# Editing a minibinder against a Pelagibacterium MmcQ/YjbR protein

A tyrosine on a strand of the target held a stretch of the binder's backbone through hydrogen bonds. Around it lay other aromatic rings and a pair of arginines. The target was an MmcQ/YjbR family DNA-binding protein from Pelagibacterium, and the binder was a helical miniprotein of 67 residues. All complexes here were modelled, and the binding outcomes were predicted from them rather than measured.

Target sequence: MDFDDVFAVASKFPGVVRSTSYGTPSIKLGTKFLLREREPGILALQRPSIDERDMLIEADPGLFFITDHYRDYPYVLVRMDRLTPEHFRALFETIWREKATKSQISAYDR

Starting binder: GFDLNTPEGQAAFVEYIYKNWPEAKKMLVKMLKTKKGKKLLAKIASENPEVPEYLDEAKKELKKQQQ

Here is the predicted structure of the unmutated complex.
């Protein structure tokens, strides 16, 4: 995927906006961070926990990784050229539901 | 000032750090010297993926100042 592909999937979720964070493309739910393209082809994606992030890396270390800076924080780095729209949607939905309002969730589930 | 208890204030704070690095490192070093500052920076770092790297630089600087 490229970032336009990422936004095409994410934009179907209520309240999602495209932004620029620190000179790179990002996606937020209102003002809440969800993801950004940290460097070309590498997505930094919020996760629900460090344990869930670590399980992703164990399951597919060629797709998911971190730097040492992220060891104690709930982020994962994702190789966008190995990421499918279907897989991204599942990852994105999980974190979007955690941060969305009840009204936004109801709108989506209809 | 920044209202670091809100997502909006945190976003403004992170943007300040990005735009004013390395000068903003002095502010992070000062915050790391207090229990309240450490707790607040850990929260911001858990919600803003750019912050962990800046925070590690500030921790290295603090160690240097402490000999």
């Amino acid at each position: 995927m490229d970032f336009d592909d990422v936004f095409a999937v994410a934009s179907k979720f209520p309240g999602v906006v495209r932004s620029t964070s620190y000179g790179t493309p990002s996606i937020k739910l209102g003002t809440k961070f969800l993801l950004r393209e940290r460097e070309p082809g590498i997505l930094a994606l919020q996760r629900p926990s460090i344990d869930e992030r670590d399980m992703l890396i164990e399951a597919d270390p060629g797709l998911f990784f971190i730097t040492d800076h992220y060891r104690d924080y709930p982020y994962v780095l994702v190789r966008m050229d190995r990421l499918t729209p279907e897989h991204f949607r599942a990852l994105f939905e999980t974190i979007w539901r955690e941060k969305a309002t009840k009204s936004q969730i109801s709108a989506y589930d209809r | 000032g920044f209202d670091l208890n809100t997502p909006e204030g945190q976003a403004a704070f992170v943007e300040y750090i990005y735009k004013n690095w390395p000068e903003a490192k002095k502010m992070l070093v000062k915050m790391l010297k207090t229990k309240k500052g450490k707790k607040l920076l850990a929260k911001i770092a858990s919600e803003n993926p750019e912050v962990p790297e800046y925070l590690d630089e500030a921790k290295k600087e603090l160690k240097k100042q402490q000999q």

That tyrosine, target Y75, met the end of binder helix 3 and the loop after it. Helix 1 lay against target Y22, and helix 4 against target H69, Y70 and Y73. Each trial was built on and compared with the template, meaning the best design so far.

## Trial 1: P7→Q and S46→Y

Binder P7, in helix 1, only grazed target T31, while the backbone of S46, in helix 3, hydrogen-bonded to target Q46 and Y75. The variant ranked worse and was dropped. It could not be placed reliably on the target, so no new contacts explained the loss.

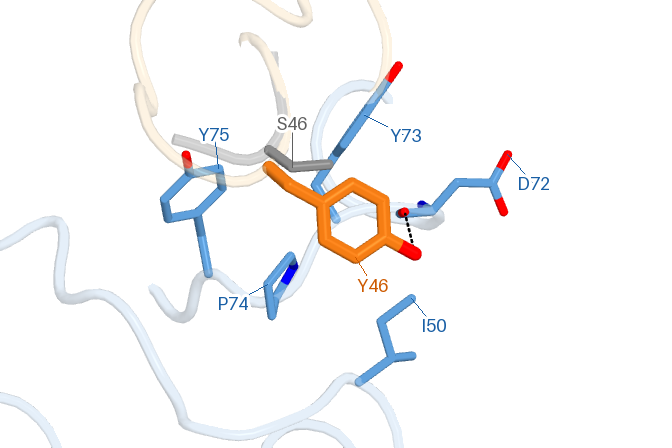
S46→Y near target D72, Y73, P74 and Y75, with the old side chain in gray, the new one in orange and target residues in blue. In every panel, a dashed line is a polar contact in that particular model; some don't hold up in repeat predictions, and the text doesn't count them.

## Trial 2: P52→A and K59→I

Both edits fell in helix 4, where P52 rested against target H69, Y70 and Y73, and K59 just reached Y73. Together they were predicted to impair binding, and the template stayed. No dependable pose emerged. Alanine may have covered the aromatic patch less well than the proline ring, although that edit was not isolated.

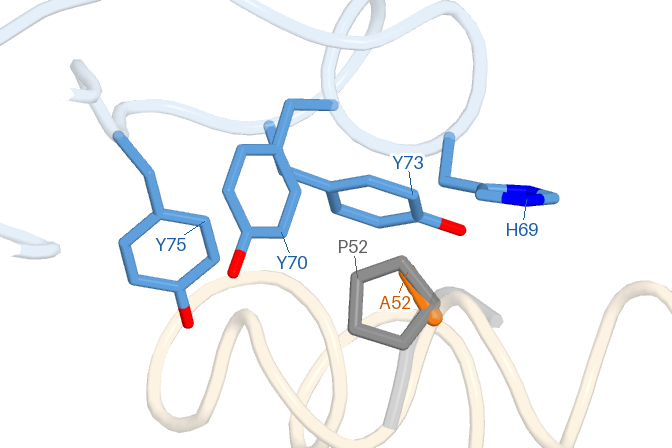
P52→A, overlaid on the template's pose, with target H69, Y70, Y73 and Y75.

## Trial 3: E8→Q and V14→H

In helix 1, E8 touched and hydrogen-bonded to target T31, and V14 lay against target Y22. The modelled interaction got weaker, so neither edit was kept. The binder's position became uncertain, leaving the cause unclear.

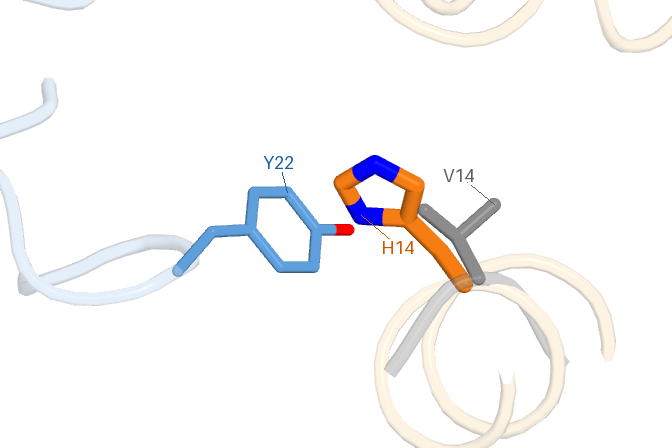
V14→H, overlaid on the template's pose, beside target Y22.

## Trial 4: Y18→N and D56→H

Y18 in helix 1 leaned on target Y22 and hydrogen-bonded to its backbone. D56 in helix 4 touched and hydrogen-bonded to target H69. This pair ranked worse and was set aside, with no trustworthy pose to inspect. Asparagine may have lacked the tyrosine's reach, or histidine may have been a poorer partner for H69 than a carboxylate.

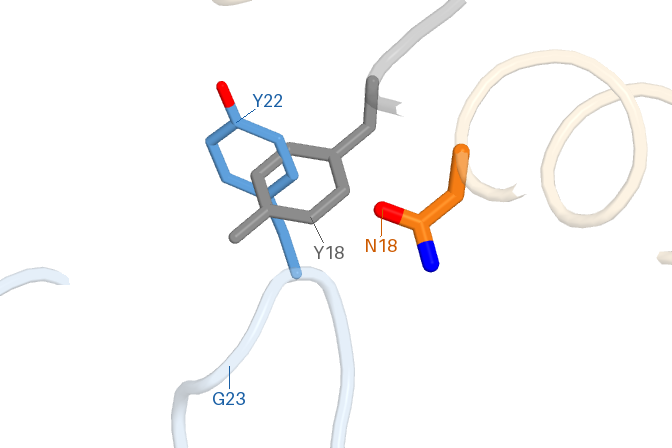
Y18→N with target Y22 and G23.

## Trial 5: Y18→L and P52→A

These edits replaced the binder tyrosine beside target Y22 and the proline on target H69, Y70 and Y73. They were predicted to be harmful, and the starting design remained the template. The complex was again poorly defined. Both replacements were nonpolar, which suggested that hydrophobicity alone was not enough at one or both positions.

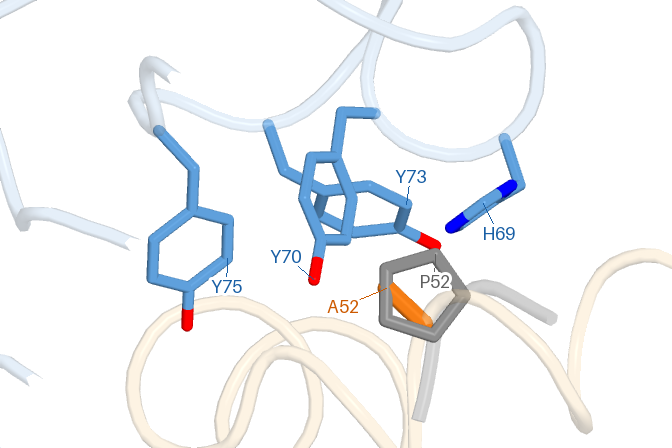
P52→A among target H69, Y70, Y73 and Y75.

## Trial 6: L28→M, A42→H and E50→Y

L28 in helix 2 had no lasting contact with the target, and A42 in helix 3 brushed target Y73. E50, in the loop before helix 4, touched target Y22 and formed a salt bridge with target R36. The variant ranked better and became the template.

Binder Y50 nestled against target Y22, S26, F33 and R36, hydrogen-bonding to S26 and the backbone of T24. Binder H42 lay on target Y73 and bonded to the backbone of D72, while M28 stayed out of the interface. Nearby, binder N48 gained contact with target F33, and P49 traded target Y70 for R36. An aromatic ring with a polar tip plausibly repaid the lost salt bridge, but this trial could not divide the credit among its edits.

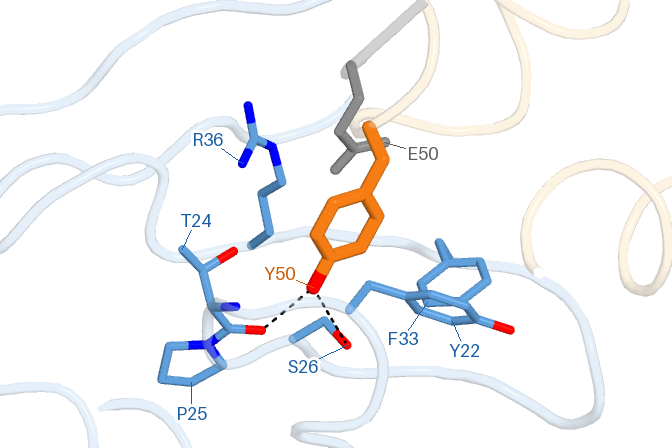
E50→Y with target Y22, T24, S26, F33 and R36.

## Trial 7: E47→R and E53→D

E47 in helix 3 bonded to target Y75 through its backbone. E53 in helix 4 formed salt bridges with target R36 and R38 and touched H69. The edits were predicted to be harmless, ranking about level with the template, and were not carried forward.

Binder R47 kept the backbone bond, and D53 kept the salt bridges while hydrogen-bonding to target H69. The charge reversal was probably tolerated because position 47 worked through its main chain, and the shortening because position 53 stayed acidic.

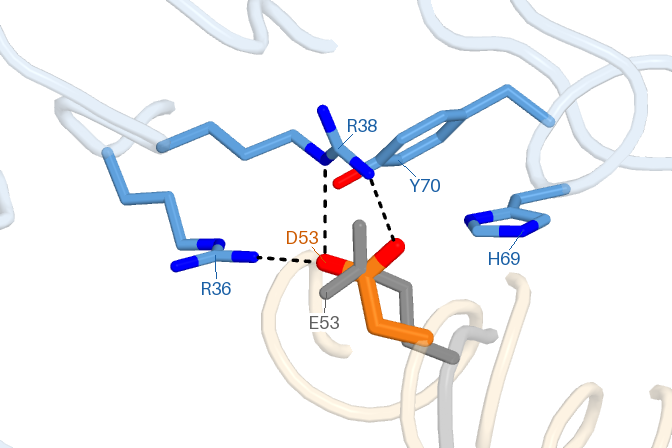
E53→D with target R36, R38, H69 and Y70.

## Trial 8: E15→D

E15 in helix 1 made only glancing contact with target Y22. Shortening it was predicted to improve binding, and D15 entered the template. The aspartate settled against Y22, and binder Y50 gained a hydrogen bond to target T24. With the charge unchanged, the benefit probably came from the fit of a shorter, less flexible side chain.

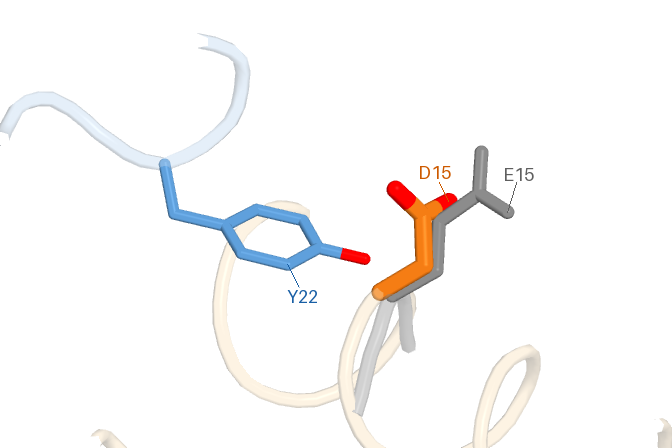
E15→D beside target Y22.

## Trial 9: A45→L

A45 in helix 3 sat against target Y73, its backbone bonded to target Y75. Leucine ranked far worse and was rejected. Although the variant had no reliable pose, crowding was a likely reason: a methyl group allowed a close approach that a larger side chain might have blocked.

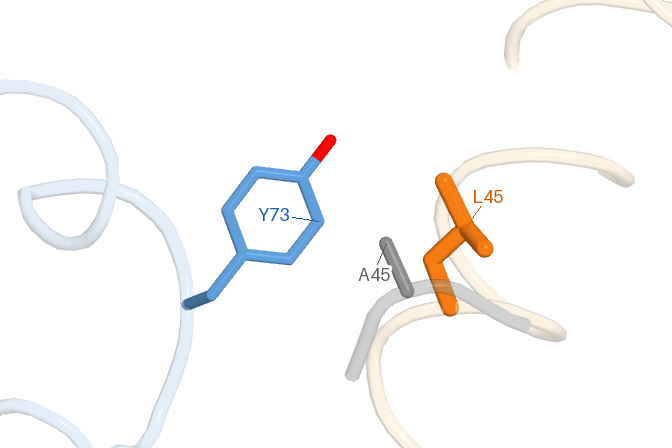
A45→L beside target Y73.

## Trial 10: D15→M and Y50→E

Binder D15 rested on target Y22, and Y50 lay among target Y22, S26, F33 and R36 while bonding to T24. With both replaced, the modelled interaction got weaker, and the template stood.

M15 made no persistent contact. E50 recovered its salt bridge to target R36 but lost the tyrosine's other contacts. Charge pairing seemed a poor substitute for filling that space, though either edit could have contributed.

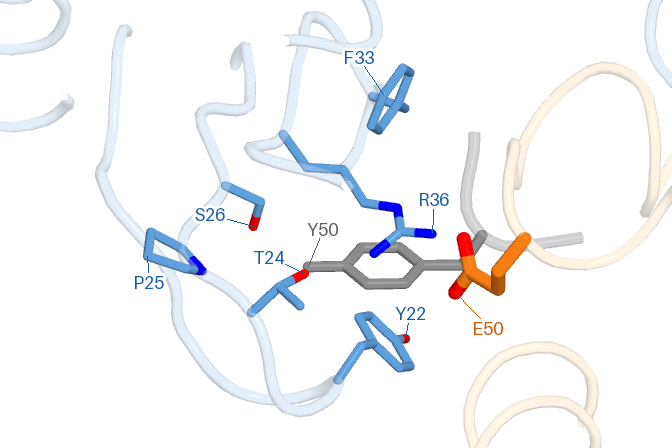
Y50→E with target Y22, T24, S26, F33 and R36.

## Trial 11: N48→T and E53→K

N48, in the binder's loop, touched target F33 and bonded through its backbone to Y75. Binder E53 paired with target R36 and R38. The combination was predicted to be very harmful and was discarded. No convincing pose remained. Lysine would be expected to repel the arginines, and the branched threonine might also have distorted the loop.

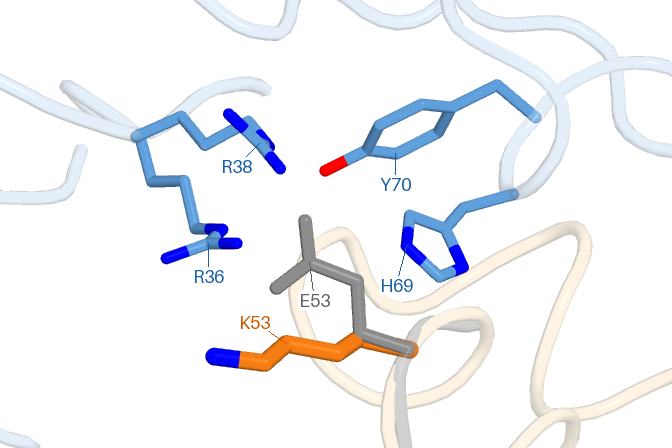
E53→K, overlaid on the template's pose, with target R36, R38, H69 and Y70.

## Trial 12: Y50→E

This time the only residue replaced was the loop tyrosine, which contacted target Y22, T24, S26, F33 and R36. The variant ranked worse, so Y50 stayed. Glutamate still touched F33 and R36, but lost the other contacts and formed no salt bridge in this model. The trial isolated a preference for tyrosine over glutamate, probably because it combined broad packing with hydrogen bonds to target T24.

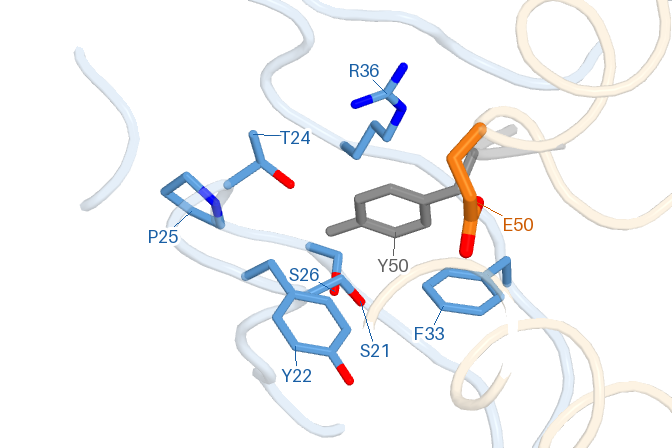
Y50→E with target S21, Y22, T24, S26, F33 and R36.

## Trial 13: A11→S and V14→S

Both residues faced target Y22 from helix 1, with A11 skimming it and V14 pressed against it. The serines were predicted to be helpful, and both joined the template.

S11 had no stable contact, while the backbone of S14 hydrogen-bonded to Y22. Binder Y54 gained contact with Y22 as D15 lost it, and binder E53 bonded to target Y70. A smaller residue at position 14 may have let the helix backbone approach Y22, but neither edit was tested alone.

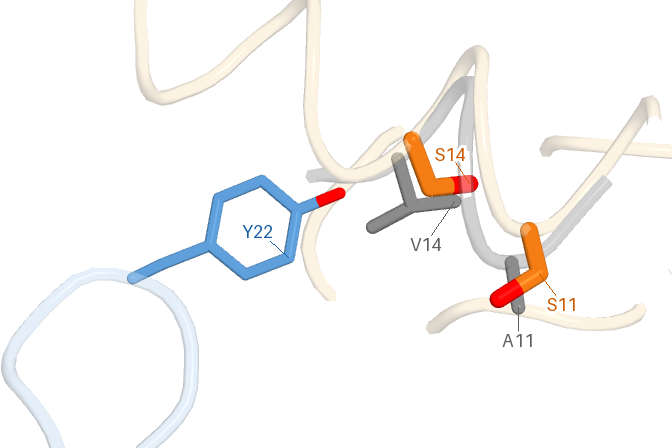
V14→S and A11→S beside target Y22.

## Trial 14: S46→Q and Y54→K

The backbone of binder S46 bonded to target Q46 and Y75, and Y54 in helix 4 leaned on target Y22. The modelled interaction got much weaker, and both edits were dropped.

The new glutamine kept the backbone bonds and added contacts with target Y73 and P74. However, K54 let go of Y22, and the bonds from binder S14 to target Y22 and binder E53 to target Y70 disappeared. Losses around Y22 may have outweighed the additions, or position 46 may have needed a small residue, as trial 1 also allowed.

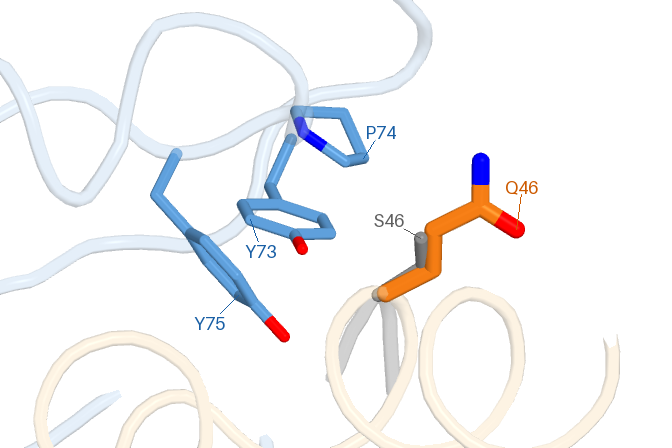
S46→Q with target Y73, P74 and Y75.

## Trial 15: Q10→R and K59→I

Q10 in helix 1 had no regular target contact, and K59 in helix 4 only brushed target Y73. This variant ranked better and became the template.

Neither new side chain held a steady contact. Instead, binder D15 and Y18 gained hydrogen bonds with target Y22, while Y54 lost touch with it. The effect was presumably indirect, and the contacts did not reveal its origin. Since K59→I was also part of trial 2, P52→A became the likelier cause of that earlier loss.

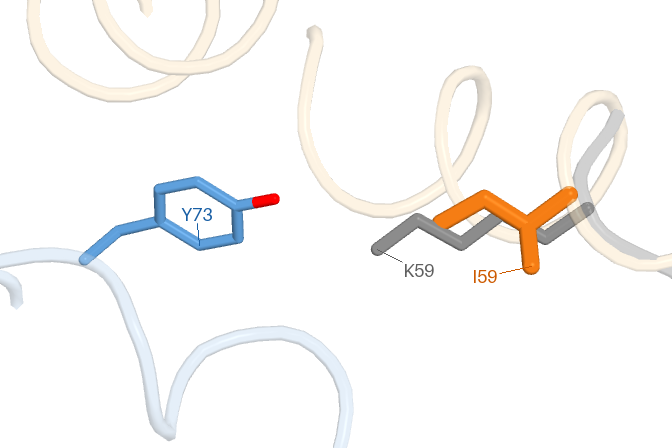
K59→I near target Y73.

## Trial 16: Y18→W and A45→I

Binder Y18 lay on target Y22 and bonded to its backbone, while A45 sat against target Y73. Enlarging both was predicted to impair binding severely, and the template was retained.

W18 touched target Y22 and G23 without the hydrogen bond, and I45 kept the alanine's contacts. Binder D15 lost its bonds to target Y22, and E47 its backbone bond to target Y75. Bulk at position 45 may have displaced the binder, consistent with trial 9, though tryptophan could have shared the blame.

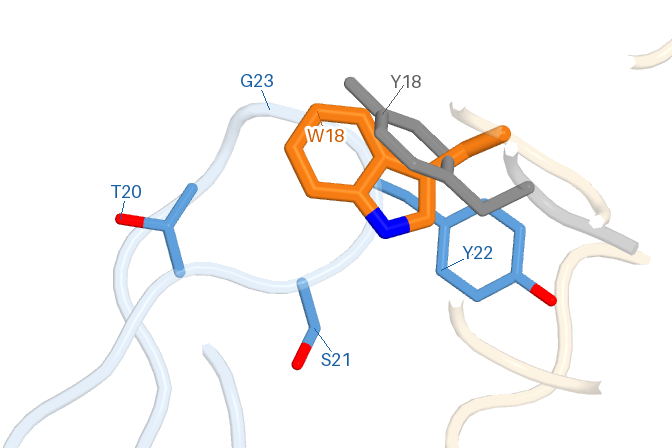
Y18→W with target T20, S21, Y22 and G23.

## The final design

The best design came from trial 15 and ranked far better than the start, with a confidently predicted interface. It carried Q10→R, A11→S, V14→S, E15→D, L28→M, A42→H, E50→Y and K59→I.

Final binder: GFDLNTPEGRSAFSDYIYKNWPEAKKMMVKMLKTKKGKKLLHKIASENPYVPEYLDEAIKELKKQQQ

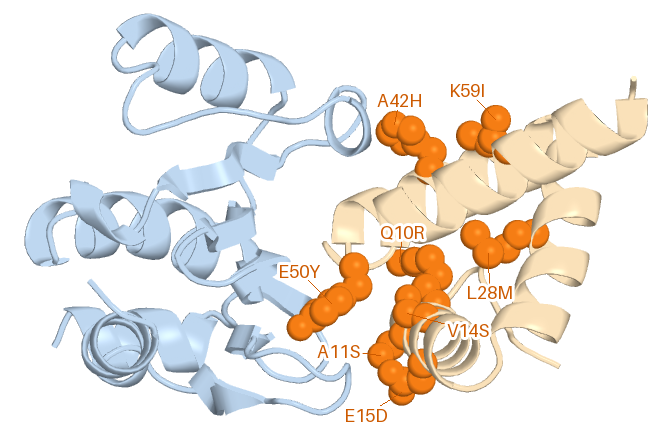
The whole final complex, with the target in pale blue, the binder in pale orange and side chains that differ from the start as orange spheres.

## What this target wanted from a binder

The predictions favored a binder whose backbone at positions 45 to 48 hydrogen-bonded to target Y75, with a small alanine at 45 against target Y73. In the loop, P49 covered target F33, R36 and Y75, and tyrosine was preferred to glutamate at 50. Target Y22 was met by binder S14, D15 and Y18, with the shorter acid preferred at 15.

Other features of the best design rested on combined edits and were less certain. These were H42 beside target D72 and Y73, P52 against the target's tyrosine cluster, an acid of either length at 53 facing target R36 and R38, and D56 on target H69.

The predictions argued most directly against bulk at binder position 45 and a return to glutamate at 50. More tentatively, they disfavored enlarging S46, placing lysine at 53 or 54, and replacing Y18 or P52.